Fitting a minibinder to a DUF1830 protein

The binder covers a patch of strands and neighbouring loops on a DUF1830 domain-containing protein from Cyanophyceae. It is 76 residues long and meets this surface mainly with its first and third helices. Every structure and binding effect described here is computed, not measured.

Target sequence: MEISVLPLVANHATTGLCYYQNATSQVQLLRIRQTLEKVIFPGDRILFHAAPEDTLDIYSSTPTGFMQIDRIACSQLQVIES

Starting binder sequence: MDWREDLAGFLRYLRRRIAAEAPPELRPELLRELERAYERAMAELSLGPSNDEGRRIYERFDEASERIVAAIRRAQ

Predicted structure:
């Protein structure tokens, strides 16, 4: 299990704490354009900060190779602020 | 878990990434590092490891992949 945290002192960015769990039986690669690139094994969880407009791109093994299989708006991954 | 198939897919992804995004002068060294790490991982996987050992072998390969990605990002 691994947790990645960006520095708190950010230039007025509207970021929130986000959560993702690899609920599949496959290894995944997670990408957020300029800020995150991380391998996550089946069952593992990651906490990270992102703006709601950021997207999490998910790559996984497929029969034809390691390919992008999903794109999730980070607004959908935000965990509690309230 | 089919660690060999998964790792082969990851290798192909990283080769594409190097070809598309690394400056030409870095490509041979990054490819050499990638291929060396892949050969080591495949040799270890050929020994028929447990699922836990297979995961650790993959994690060591990923350490090399993270260095390669970091080098690409620094060059941009």
């Amino acid at each position: 299990m691994e947790i990645s945290v960006l520095p708190l002192v950010a230039n007025h960015a509207t970021t929130g704490l986000c959560y993702y769990q690899n609920a599949t039986s496959q290894v995944q690669l997670l990408r957020i354009r300029q800020t995150l690139e991380k391998v996550i094994f089946p069952g593992d969880r990651i906490l990270f900060h992102a703006a709601p407009e950021d997207t999490l791109d998910i790559y996984s093994s497929t029969p034809t190779g390691f390919m992008q299989i999903d794109r999730i708006a980070c607004s959908q991954l935000q965990v509690i602020e309230s | 878990m089919d660690w060999r198939e998964d790792l082969a897919g990851f290798l192909r992804y990283l080769r594409r990434r190097i070809a598309a995004e690394a400056p030409p002068e870095l490509r041979p060294e990054l490819l050499r590092e990638l291929e060396r790490a892949y050969e080591r991982a495949m040799a270890e996987l050929s020994l028929g490891p447990s699922n836990d050992e297979g995961r650790r072998i993959y994690e060591r390969f990923d350490e090399a992949s993270e260095r390669i990605v970091a080098a690409i990002r620094r060059a941009q």

Each step makes substitutions in the binder and compares the variant with the reference, the best design so far.

Step 1. If we make R55L, do we lose affinity?

Result: Yes, predicted affinity falls. Arg55, on helix 3, rests against the target's Phe41 and forms a salt bridge with its Asp44. Leucine is hydrophobic but cannot pair with an acid, which may be why the variant finds no reliable placement.

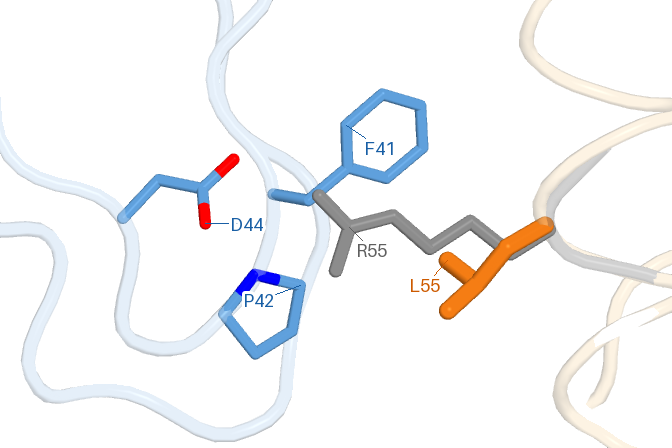
R55L laid onto the earlier pose near Phe41, Pro42 and Asp44, with the old side chain gray, the new one orange and target residues blue. These views use one predicted model apiece and draw its polar contacts as dashes; the text follows the consensus of the predictions, so the two can differ.

Step 2. In what direction, if any, would G9H/R17N move binding?

Result: Downward, the prediction says. On helix 1, Gly9 grazes the target's Gly65 and Phe66, while Arg17 pairs with its Glu37. The variant adds bulk at one site and removes charge at the other. Its pose is uncertain, and this step cannot apportion the blame.

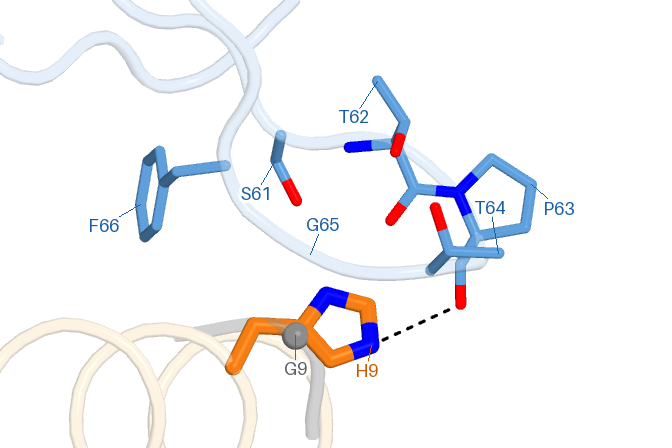
G9H beside the target stretch from Ser61 to Phe66.

Step 3. Should the E59D variant bind worse than the reference?

Result: Yes, it is expected to bind worse. Glu59, on helix 3, leans on the target's Phe41. Aspartate keeps the charge but is one carbon shorter and may not reach the ring, though no dependable pose emerges to confirm this.

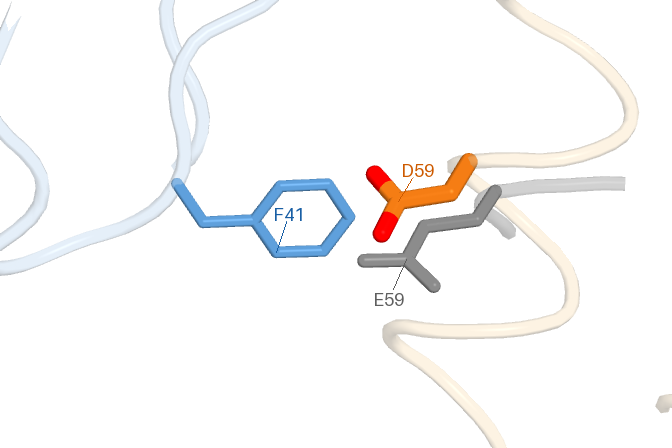
E59D beside the target's Phe41.

Step 4. Would you keep the R17N variant or drop it?

Result: Drop it; predicted binding suffers, and the placement is unclear. Although Arg17 lies near the target's positive Arg31, its salt bridge to Glu37 seems to outweigh that repulsion. Short, neutral asparagine cannot replace it. This substitution is thus harmful even without G9H.

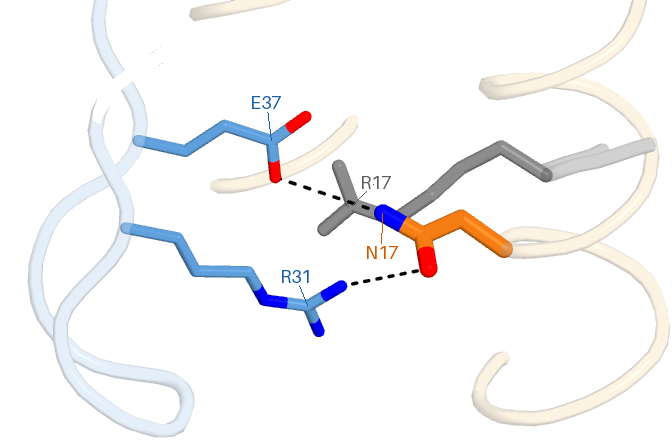
R17N with the target's Arg31 and Glu37.

Step 5. If we swap in Y13H, does the binder hold on any differently?

Result: Yes, its modelled hold weakens. Tyr13, on helix 1, lies against the target's Leu29, Tyr59 and Phe66 and hydrogen bonds to its Glu37. Smaller, more polar histidine probably cannot do both jobs, and the variant has no trustworthy pose.

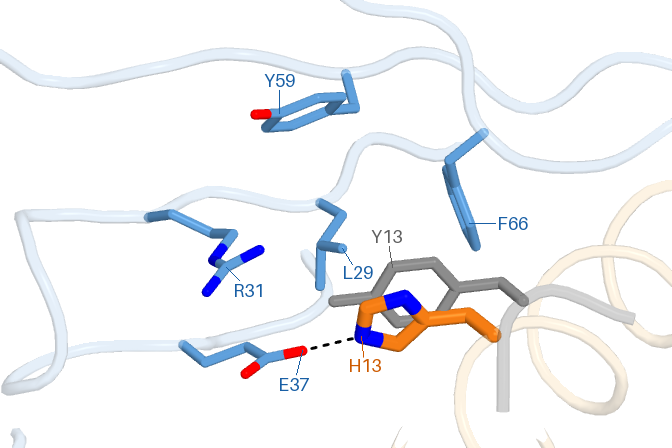
Y13H among the target's Leu29, Arg31, Glu37, Tyr59 and Phe66.

Step 6. If we make D6Q, do we lose affinity?

Result: No, predicted affinity rises greatly. Asp6, early in helix 1, touches the target's Val27 and hydrogen bonds to its Ser61. Gln6 bonds instead to Gln26 in a target loop. A longer, neutral side chain that both donates and accepts hydrogen bonds plausibly suits this uncharged spot. D6Q is carried forward as the reference.

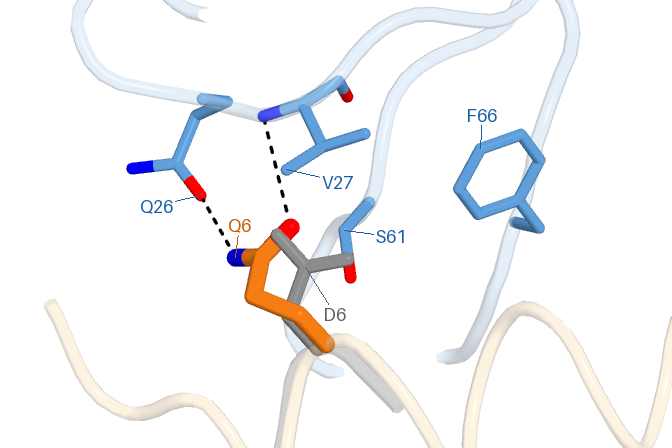
D6Q with the target's Gln26, Val27, Ser61 and Phe66.

Step 7. Which way, if any, would M1Q move binding?

Result: Downward, by computation. Met1, in the binder's opening loop, sits against the target's Pro42. Gln1 instead hydrogen bonds to the backbone of the target's Ser25, and Gln6 gains contact with Ser61. These apparently do not repay the lost hydrophobic contact.

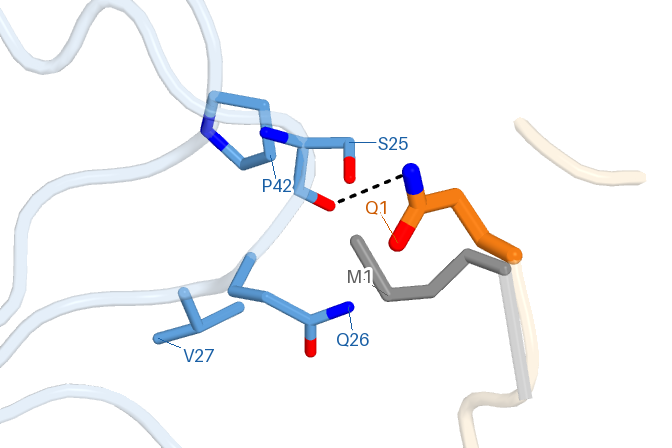
M1Q near the target's Ser25, Gln26, Val27 and Pro42.

Step 8. Should the A20G/V69R variant bind worse than the reference?

Result: No, it is predicted to bind far better. Position 20, on helix 1, makes no lasting target contact as alanine or glycine. On helix 3, Val69 merely touches the target's Glu37, whereas Arg69 forms a salt bridge with it. The binder also shifts: Met1 moves from the target's Pro42 to Thr62 and Pro63, Gln6 meets Ser61, and Tyr58 leaves Val27 and Phe41. The new charge pair is a plausible cause, but neither substitution is tested alone. Both join D6Q in the reference.

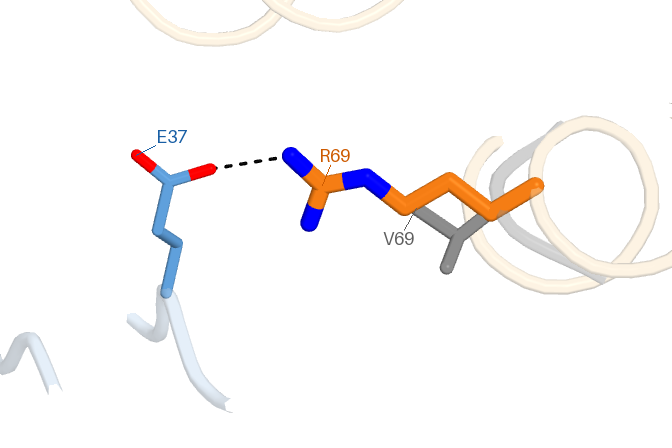
V69R beside the target's Glu37, with the old binder laid onto the new pose.

Step 9. Would you keep or drop M1Q/F10I?

Result: Drop it; predicted binding suffers badly, with no credible placement. Phe10, on helix 1, nestles among the target's Val27, Gln28, Leu29, Val39, Ser60, Ser61 and Phe66. Branched isoleucine may fill that space poorly. Met1, which now lies on the target's Thr62 and Pro63, changes too, so either could be responsible.

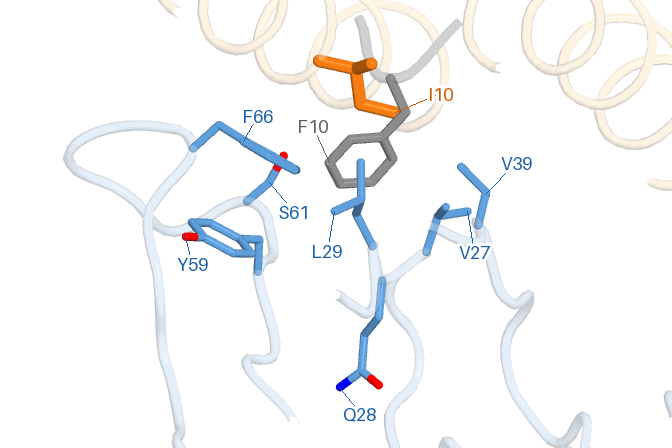
F10I among target residues including Val27, Leu29, Val39 and Phe66.

Step 10. With N51M, does the binder hold on any differently?

Result: Yes, it is computed to hold far less well. Asn51, on helix 3, only brushes the target's Phe41, and methionine finds no lasting partner. The binder shifts, returning Met1 to the target's Pro42 and parting Gln6 from Ser61. The local contacts do not explain so large an effect.

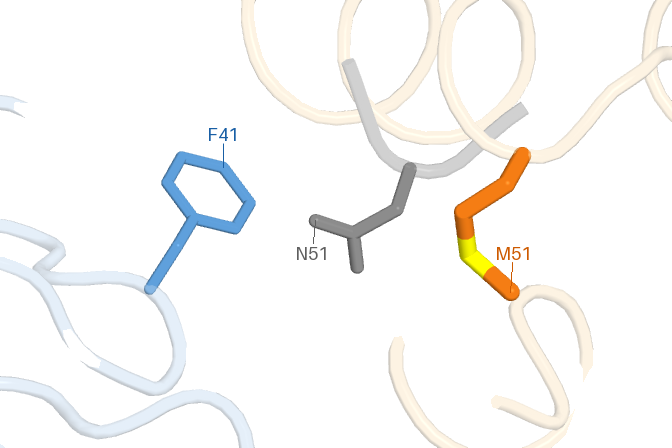
N51M near the target's Phe41.

Step 11. If we make L7M, do we lose affinity?

Result: Yes, modelled affinity falls. Leu7, on helix 1, just skims the target's Val39 and Phe41, while methionine settles against Phe41. A closer contact need not mean a better design, and the contacts leave this loss unexplained.

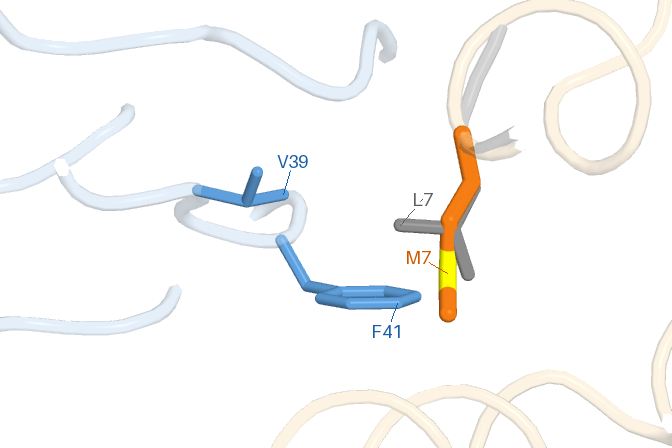
L7M with the target's Val39 and Phe41.

Step 12. In what direction, if any, would Q6A/F10H move binding?

Result: Sharply downward, in the prediction. Alanine gives up the hydrogen bonds from Gln6 to the target's Gln26 and Val27 backbone. His10 keeps only Phe66 of the target residues that surround Phe10, perhaps because it is too polar for them. The pose shifts, and Leu14 leaves the target's Glu37. Both substitutions may contribute.

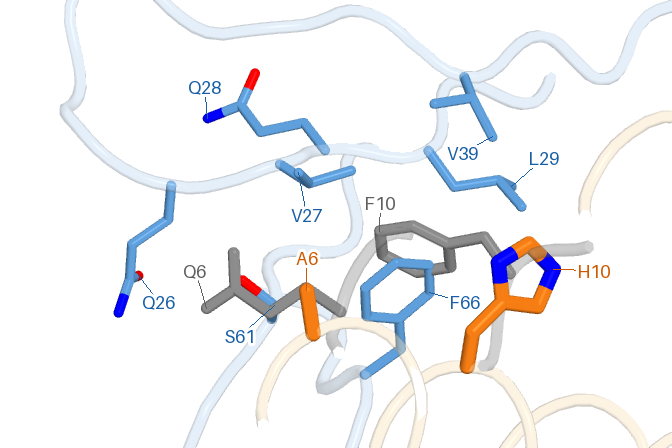
Q6A/F10H with target residues including Gln26, Val27, Leu29, Ser61 and Phe66.

Step 13. Should W3L/R55I bind worse than the reference?

Result: Yes, it is expected to be far worse, and its pose is unresolved. Trp3, on helix 1, and Arg55 both contact the target's Phe41, and Arg55 also bonds to Asp44 and the Pro42 backbone. The smaller replacements offer neither a broad ring nor a charge, though their effects cannot be separated.

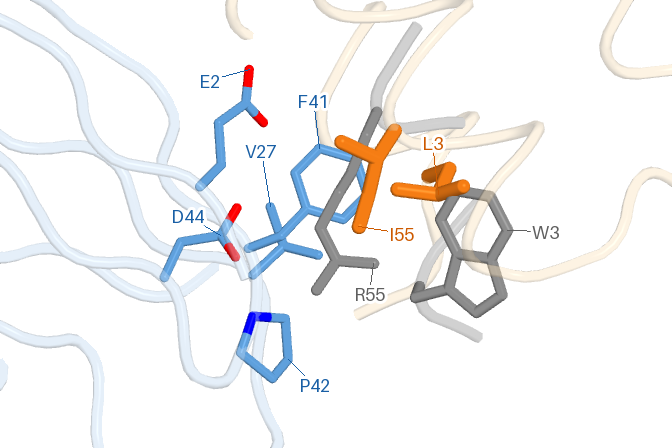
W3L/R55I laid onto the earlier pose, near the target's Phe41, Pro42 and Asp44.

Step 14. On the present reference, would you keep or drop E59D?

Result: Either way; predicted binding hardly shifts, and the reference stays. Glu59 now sits near the target's like-charged Glu2, and aspartate makes no regular contact. The same substitution hurts in step 3, perhaps because Glu59 there has a contact with Phe41 to lose.

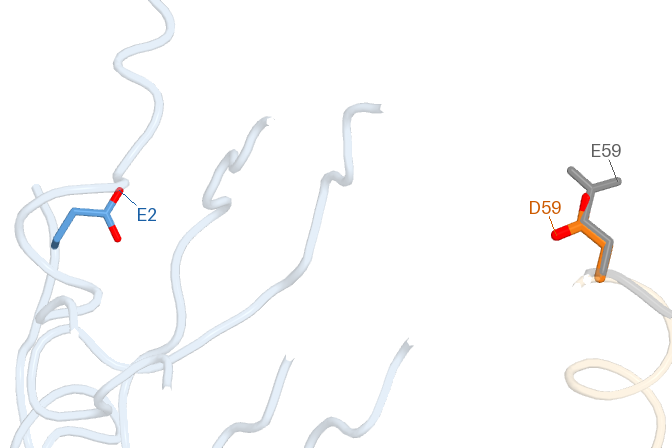
E59D near the target's Glu2.

Step 15. If we swap in F10M/E66W, does the hold change?

Result: Yes, the modelled hold is much weaker. Flexible Met10 retains only the target's Phe66 from the pocket the ring occupies. On helix 3, Glu66 forms a salt bridge with the target's Lys38, while tryptophan engages nothing consistently. The binder shifts, and either loss could be behind the decline.

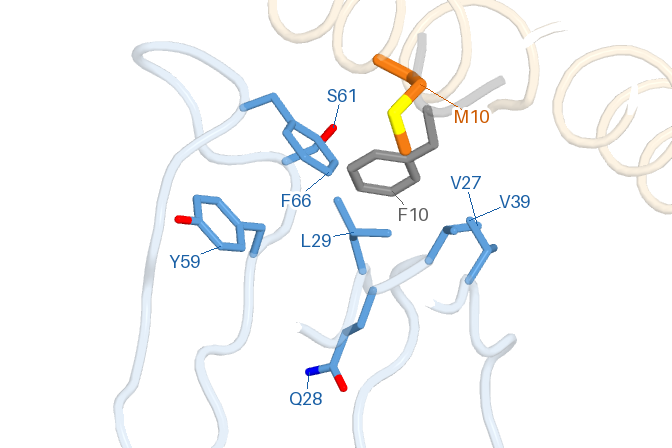
F10M among target residues including Val27, Leu29, Val39 and Phe66.

Step 16. If we make E59Q, do we lose affinity?

Result: No, predicted affinity stays about level, so the reference is unchanged. Glutamine removes the like charge near the target's Glu2 but gains no partner, suggesting that this repulsion costs little.

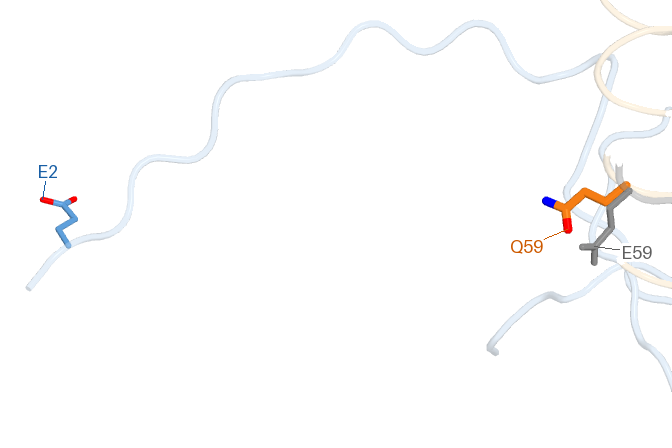
E59Q near the target's Glu2.

Step 17. Which way, if any, would R55E move binding?

Result: Steeply downward, as computed. Glu55 still touches the target's Phe41, but it faces Asp44 with a like charge and loses the bond to the Pro42 backbone. The binder shifts, and Gln6 trades the target's Gln26 for Ser61. Together with R55L, this suggests that the positive charge matters.

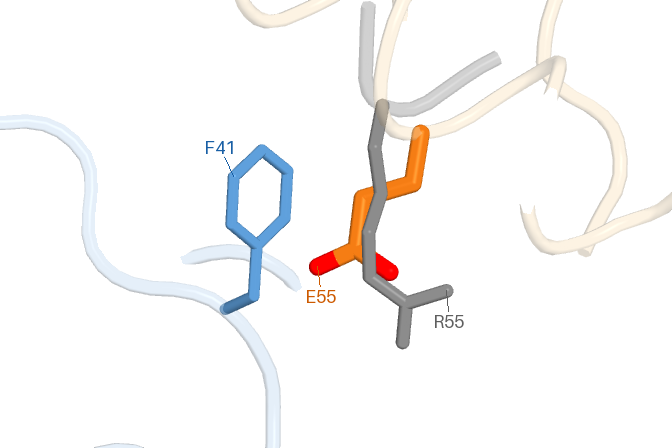
R55E beside the target's Phe41, with the old binder laid onto the new pose.

Step 18. Should F10I/R55E bind worse than the reference?

Result: Yes, far worse by prediction, with no convincing pose. The variant loses both the Phe10 ring and the attraction between Arg55 and the target's Asp44. R55E alone is already very costly, so this says little about isoleucine.

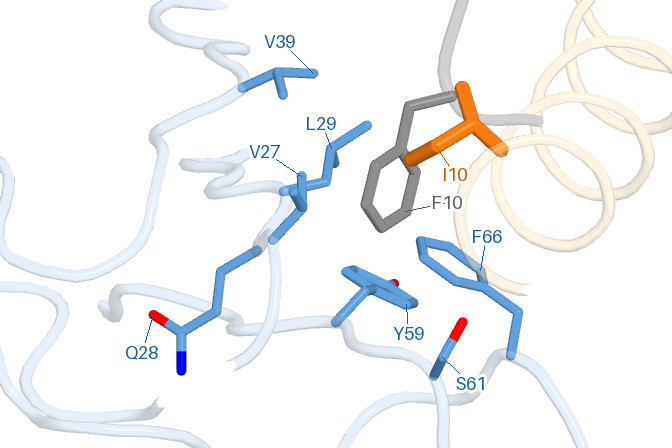
F10I among target residues including Val27, Leu29, Val39 and Phe66.

The best design overall carries D6Q/A20G/V69R. It is predicted to bind far better than the start, with a confidently modelled interface.

Final binder sequence: MDWREQLAGFLRYLRRRIAGEAPPELRPELLRELERAYERAMAELSLGPSNDEGRRIYERFDEASERIRAAIRRAQ

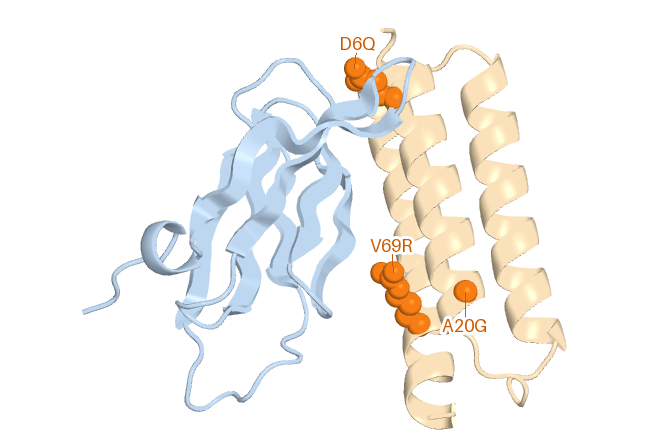
The whole final complex, with the target pale blue, the binder pale orange and side chains that differ from the start as orange spheres.

For this target, the predictions favor an aromatic core bordered by matched charges. On helix 1, they favor Tyr13 over the target's Leu29 and Phe66, with Phe10 beside it and Trp3 against Phe41, although those last two are only ever changed alongside other residues. They prefer glutamine at binder position 6, bonding to the target's Gln26, and methionine at position 1.

Around that core, they favor arginine at binder position 55 for the target's Asp44 and at 17 for its Glu37. Arg69 also pairs with Glu37, and the binder's Asp62 and Glu66 pair with Lys38, though their separate contributions are untested. Position 59 tolerates aspartate or glutamine in the final pose. The predictions argue against removing or reversing the charge at 55, putting asparagine at 17 or histidine at 13, and adding methionine at 7 or 51.